# Designing a minibinder for a Saccharophagus degradans histidine kinase

An arginine projects from a target helix, close to a methionine, a loop isoleucine and an acidic patch. This site belongs to a histidine kinase from Saccharophagus degradans, and the sequence shown may be a single domain.

Target sequence: MDVVAEVSKQELKQWLVENIGRMLIMSYDDIDCSAHLTELGMDSQETLSLLGQMEDWLGIRFPASMSEELGSINELVDSISNLYK

Starting binder, 94 residues: PRIADLSDEEVDALIDQAERIYDEIVARYAPRGKRAVIAVFRDLADLVRDPDGRRLFDELFPIVKEYYRRRGIHVSEKMLRRITIIFLAILLAQ

The predicted pose of the binder on its target:
Amino acid sequence: MDVVAEVSKQELKQWLVENIGRMLIMSYDDIDCSAHLTELGMDSQETLSLLGQMEDWLGIRFPASMSEELGSINELVDSISNLYK
Amino acid sequence: PRIADLSDEEVDALIDQAERIYDEIVARYAPRGKRAVIAVFRDLADLVRDPDGRRLFDELFPIVKEYYRRRGIHVSEKMLRRITIIFLAILLAQ
């Protein structure tokens, strides 16, 4: 079975913080997980790149609607967790 | 090298160089799609995973911010970080 079956919400959150921090060149401590991604400084193309990297990491494809209703890191963690329950 | 030993003229020249490199990155990678440009800066950000790189970045960032402030140029925080990481890369390559 692949990594998706064993990925916890905390692992998802850590991955997002690290990768958003790399994309935005921000300290991980400065990343507010409750702020909307656009409030962190993400634009639409950076967001699509992040989602593609997550698909590759998790070995899954997200529904097309996911990119339309993104919010905060915390909300994205909840959404992704619901995909593989 | 110590950042405090750089003259104002040397700092300005290095920021000008960082801006030219930024333009070169965009010119080279934007035809592949904006994800390619994003990936370049994501890879460059690995320079601050090293504690020495992080310390240098933190010293350079206010210098870059002041450079634009003195010239009355409004630059987003994200752009300041991108110019700063290129500046760091220039110094580390010497």

All structures and outcomes here reflect how a prediction model sees the interface, and none is measured. Each variant is made from and compared with the parent sequence, the best design so far. Mutations are always in the binder, and target residues are marked as such.

## 1. R42M/R54W

R42, on helix 2, lies against target R22 and M23 and hydrogen-bonds to target Q53. R54, on helix 3, touches target S27. The variant is far superior by the score and becomes the parent sequence. M42 keeps the same neighbors without the like charge beside target R22, while W54 spreads over target I25, M26 and S27. Reduced repulsion and broader packing could both contribute.

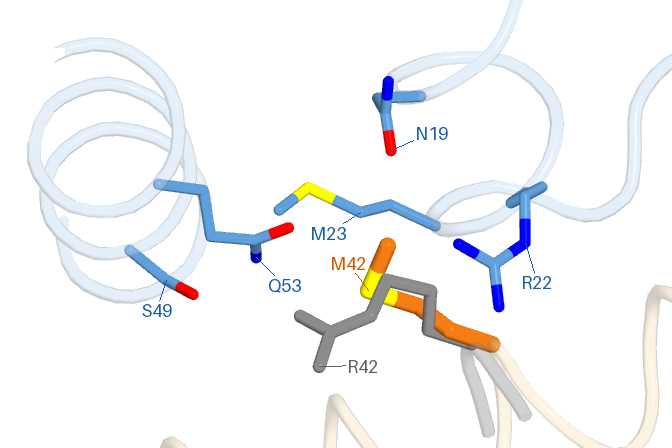
R42M near target R22, M23 and Q53, with the old side chain gray, the new one orange and target residues blue. Throughout, dashed lines are the polar contacts of just the one model drawn; some don't hold up in repeat predictions, and the text doesn't count them.

## 2. M42Q/R82E

M42 rests on target R22, M23 and Q53, and R82, on helix 4, pairs with target E46. The calculation strongly disfavors these mutations. Q42 adds hydrogen bonds, but E82 only touches target I25, and K78 loses its bond to the target G41 backbone. Replacing a salt bridge with a like charge is a plausible cost, as is making position 42 polar.

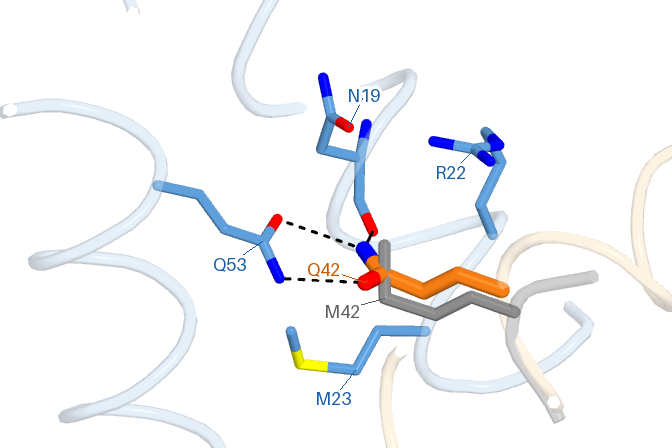
M42Q among target N19, R22, M23 and Q53.

## 3. I38F/D43A

On helix 2, I38 contacts target M23 and E46, and binder D43 forms a salt bridge with target R22. The pair is predicted to be highly damaging. F38 shifts from target M23 toward target Q45 and S49, and A43 hardly reaches the arginine. Either the lost nonpolar contact or the lost charge pair may be responsible.

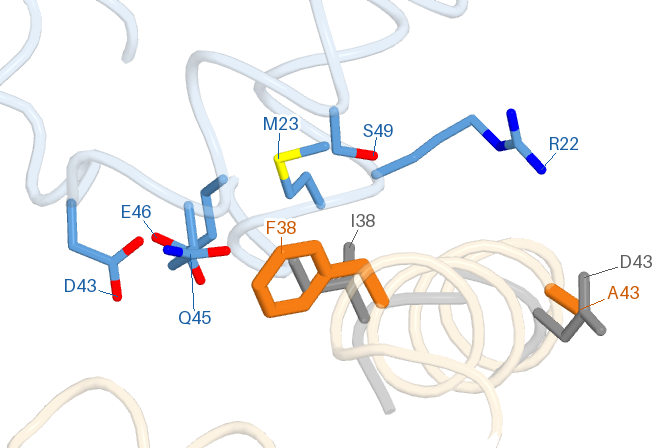
I38F/D43A with target R22, M23, Q45, E46 and S49.

## 4. R49Q

R49, on helix 2, holds a positive charge near target R22. The mutation is predicted to be tolerated, and the parent sequence stays. Q49 finds no lasting partner, and R81 loses its bond to the target L24 backbone. Any repulsion relieved here appears to matter little.

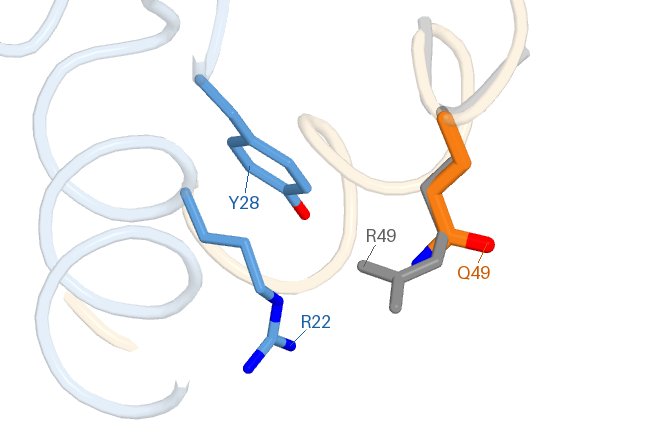
R49Q near target R22 and Y28.

## 5. K78R/R81H

On helix 4, K78 bridges to target D43 and E46 and bonds to the target G41 backbone. R81 bonds to the target L24 backbone and lies on target I25 and M26. The variant is far inferior by the score. It cannot be placed reliably on the target, so its contacts are unknown. Disruption of this polar network is one possible cause.

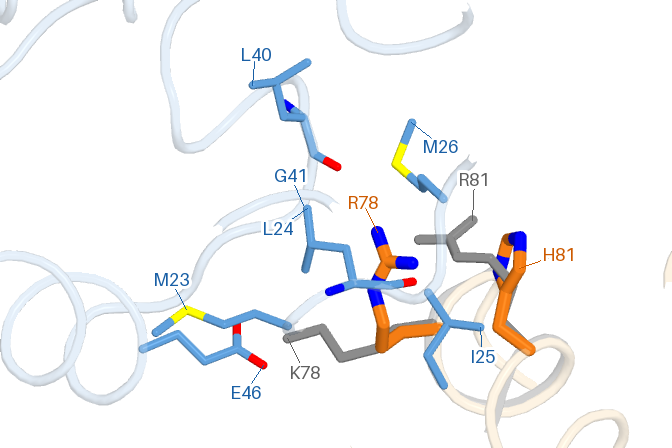
K78R/R81H laid onto the parent's pose, near target L24, I25, G41 and E46.

## 6. M42W/A45D

M42 sits against target R22, M23 and Q53, and A45, a turn along, also touches the arginine. The calculation heavily disfavors the combination. W42 reaches target N19 but leaves target Q53, while D45 meets target R22 without a salt bridge. R49 gains contacts, but I38 loses target M23 and binder D43 loses its salt bridge. The added bulk may displace these neighbors.

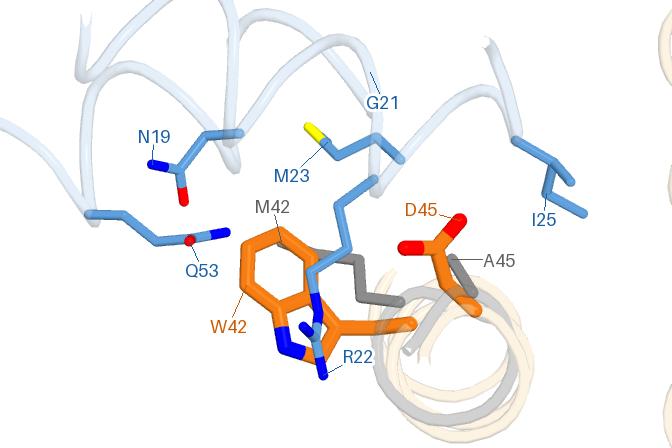
M42W/A45D with target N19, R22, M23 and Q53.

## 7. M42F/R49E

Both M42 and R49 are near target R22, the first through packing and the second as a like charge. This variant is inferior by the score. E49 pairs with the arginine as binder D43 lets go, and F42 exchanges target Q53 for target N19. One salt bridge seems merely to replace another, and the ring may fit less well than methionine.

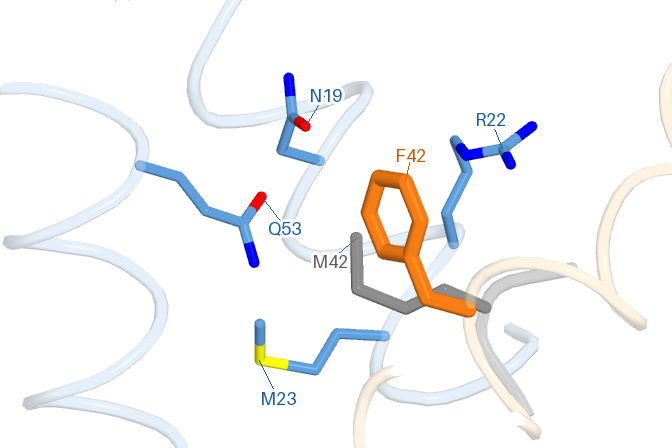
M42F beside target N19, R22, M23 and Q53.

## 8. K34S

K34, on helix 2, leans on target Q45. Serine is predicted to be advantageous and joins the parent sequence. S34 keeps the contact and adds a hydrogen bond, suggesting that a short polar side chain suits this glutamine better than a long charged one.

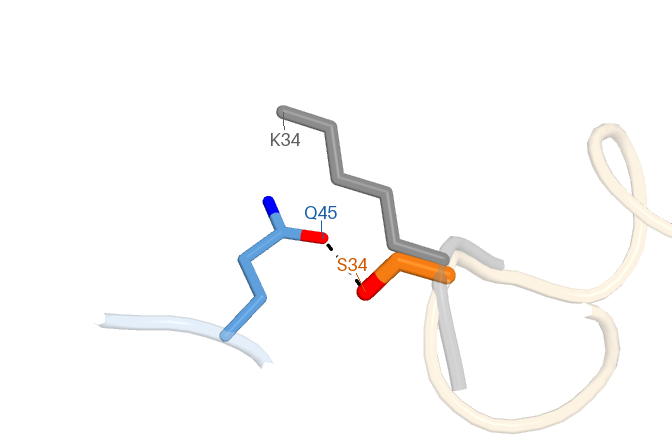
K34S next to target Q45.

## 9. W54R/I63R

W54 covers target I25, M26 and S27, while I63, also on helix 3, has no regular target contact. The variant is level by the score and is not kept. R54 only grazes the loop, and R63 stays off the interface. Tryptophan's packing thus seems dispensable, which points indirectly to M42 as the main gain in variant 1.

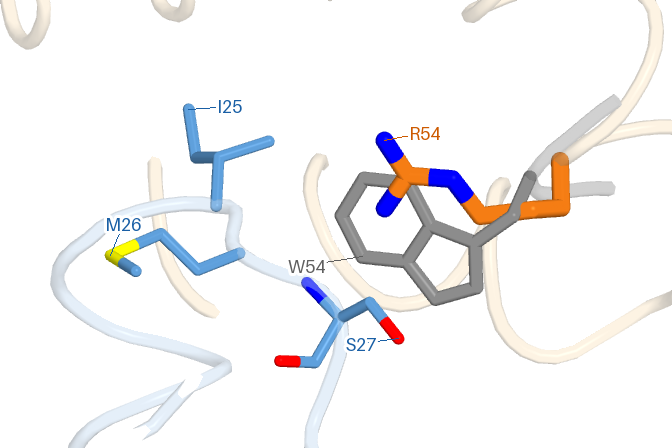
W54R beside target I25, M26 and S27.

## 10. I21R

I21, on helix 1, makes no sustained contact with the target. The calculation is indifferent to the mutation, leaving the parent sequence unchanged. Binder R21 has no target partner either, which probably explains the result.

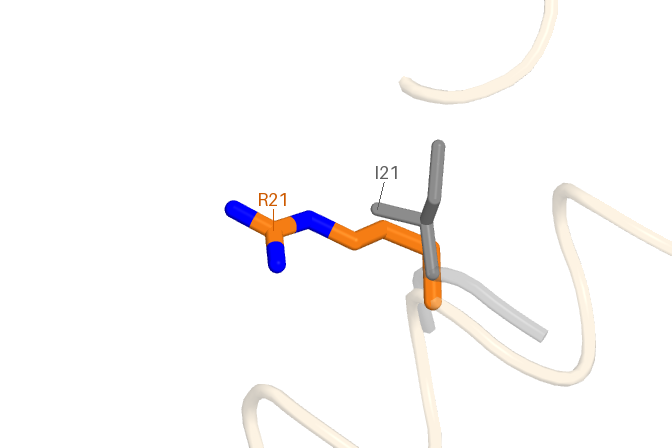
I21R, with no target residue near enough to draw.

## 11. A39E/G53N

Neither A39 on helix 2 nor G53 on helix 3 consistently touches the target. The pair is favored by the calculation, and both mutations are carried forward. E39 only brushes target Q53, and N53 remains out of contact. Elsewhere, R35 gains target S49, and A45 gains target I25 as W54 loses it. The benefit may be indirect, since the mutated residues' own contacts do not explain it.

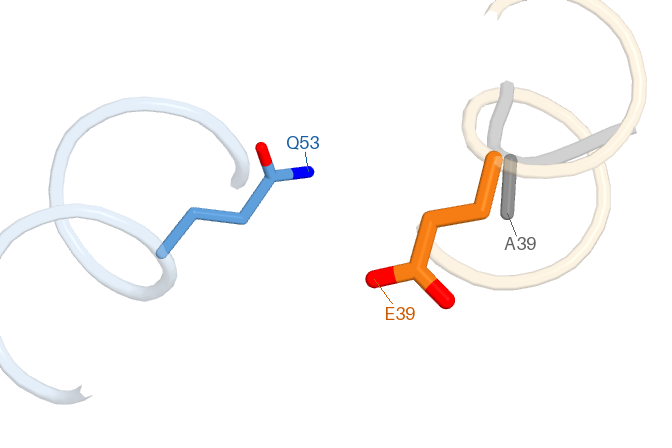
A39E near target Q53.

## 12. E39H/F41D

E39 skims target Q53, and F41, on the same helix, scarcely meets target R22. The mutations are predicted to be severely damaging. H39 settles against target Q53 while R35 loses that contact, and D41 remains marginal. These small shifts explain little, though replacing an aromatic ring with a charge might destabilize the binder itself.

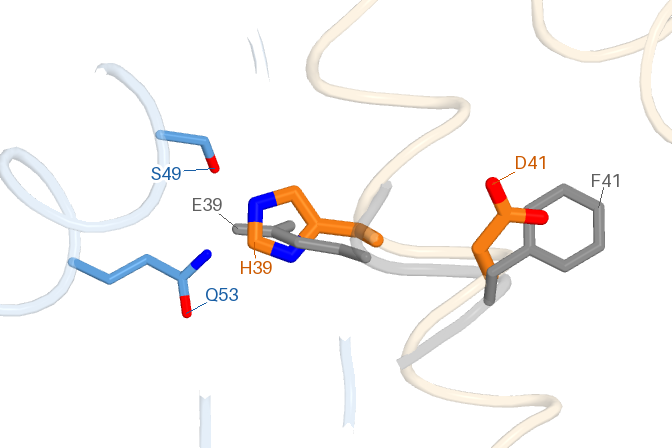
E39H/F41D with target S49 and Q53.

## 13. M42R/R49L

M42 now contacts target N19, R22, M23 and Q53, and R49 lies against target Y28 and hydrogen-bonds to it. The result is much inferior by the score. R42 returns positive charge beside target R22, L49 almost loses the tyrosine, and R35 leaves target S49 and Q53. Repulsion and lost contacts are both likely costs.

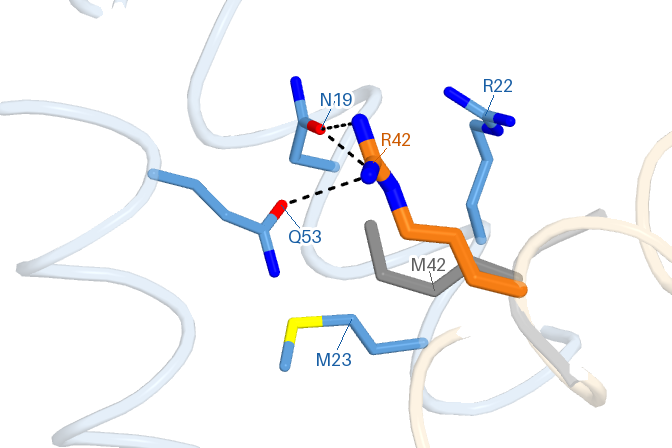
M42R among target N19, R22, M23 and Q53.

## 14. R81M

R81 bonds to the target L24 backbone and rests on target I25. Methionine is predicted to be tolerated, without displacing the parent sequence. M81 retains the packing but not the hydrogen bond, so nonpolar contact may be enough here.

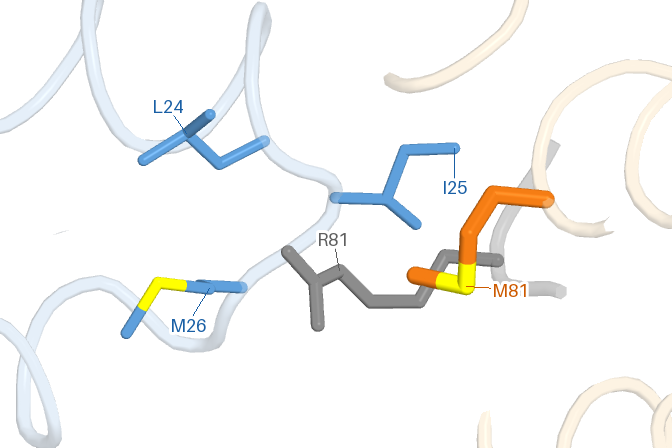
R81M beside target L24, I25 and M26.

## 15. M42E/R49L

M42 again starts among target N19, R22, M23 and Q53, with R49 on target Y28. The calculation strongly disfavors this variant. E42 hydrogen-bonds to target Q53 but forms no salt bridge with target R22, and L49 hardly reaches the tyrosine. Position 42 may dislike either charge, although R49L, shared with variant 13, could account for both results.

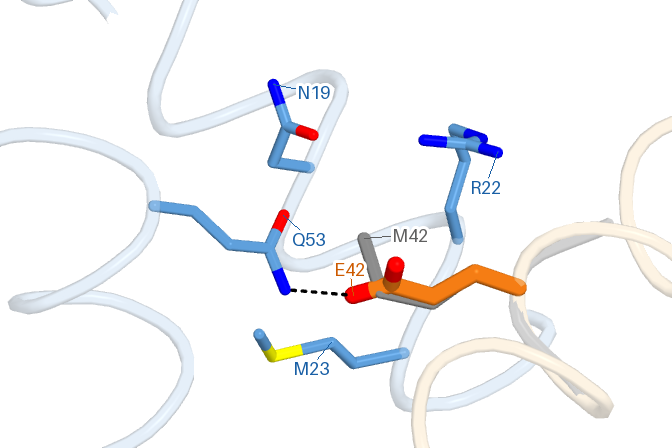
M42E with target N19, R22, M23 and Q53.

## 16. D46E/F57I

D46, on helix 2, pairs with target R22, and F57, on helix 3, presses against target I25. The combination is predicted to be very damaging. E46 keeps its salt bridge, but binder D43 loses its own, and I57 makes only glancing contact with the isoleucine. The longer acid may disturb the arrangement around the arginine, and the smaller hydrophobe may leave a gap.

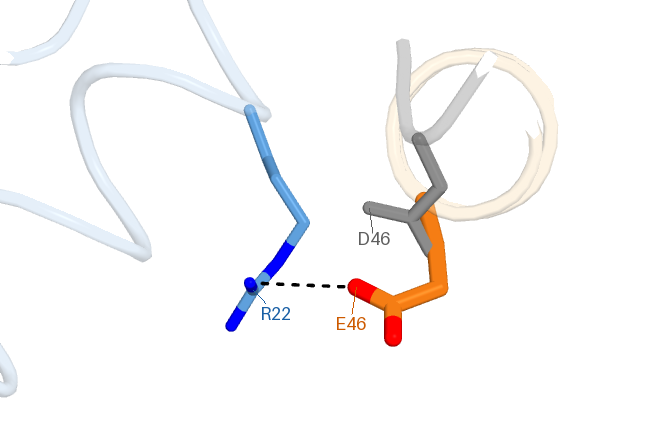
D46E beside target R22.

## The resulting design

Variant 11 is the best overall, carrying K34S/A39E/R42M/G53N/R54W. It is far superior to the start by the score, and its interface is predicted with confidence.

Final sequence: PRIADLSDEEVDALIDQAERIYDEIVARYAPRGSRAVIEVFMDLADLVRDPDNWRLFDELFPIVKEYYRRRGIHVSEKMLRRITIIFLAILLAQ

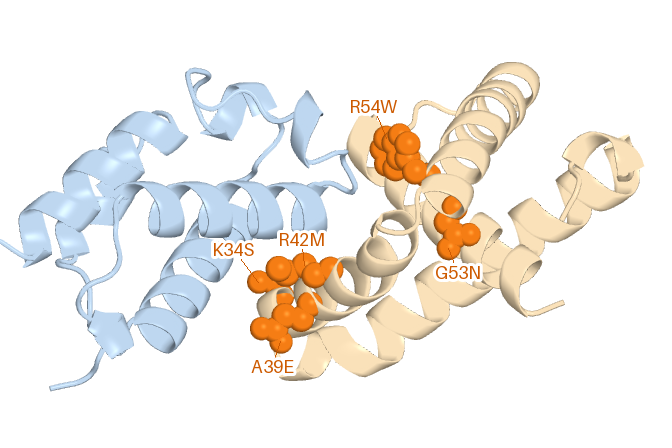
The final complex, with the target pale blue, the binder pale orange and side chains that differ from the start as orange spheres.

## What this target wants from a binder

On helix 2, the predictions favor a flexible, nonpolar methionine at position 42, against target N19, R22, M23 and Q53. Around it, binder D43 and D46 pair with target R22, I38 meets target M23, A45 stays small, and R49 reaches target Y28. Serine is preferred to lysine at position 34, and R35 pairs with target D56.

On helices 3 and 4, the favored design presents positive K78 and R82 to the target's acidic patch, and surrounds target I25 with F57, I85 and a long side chain at position 81. Positions 21, 54 and 63 appear more permissive.

The predictions argue against charged, polar or aromatic residues at position 42, acids at 41, 45 or 82, and disturbing the salt bridges to target R22 and E46. They also disfavor I38F/D43A, K78R/R81H and D46E/F57I. All these warnings come from paired mutations, so each residue's share remains uncertain.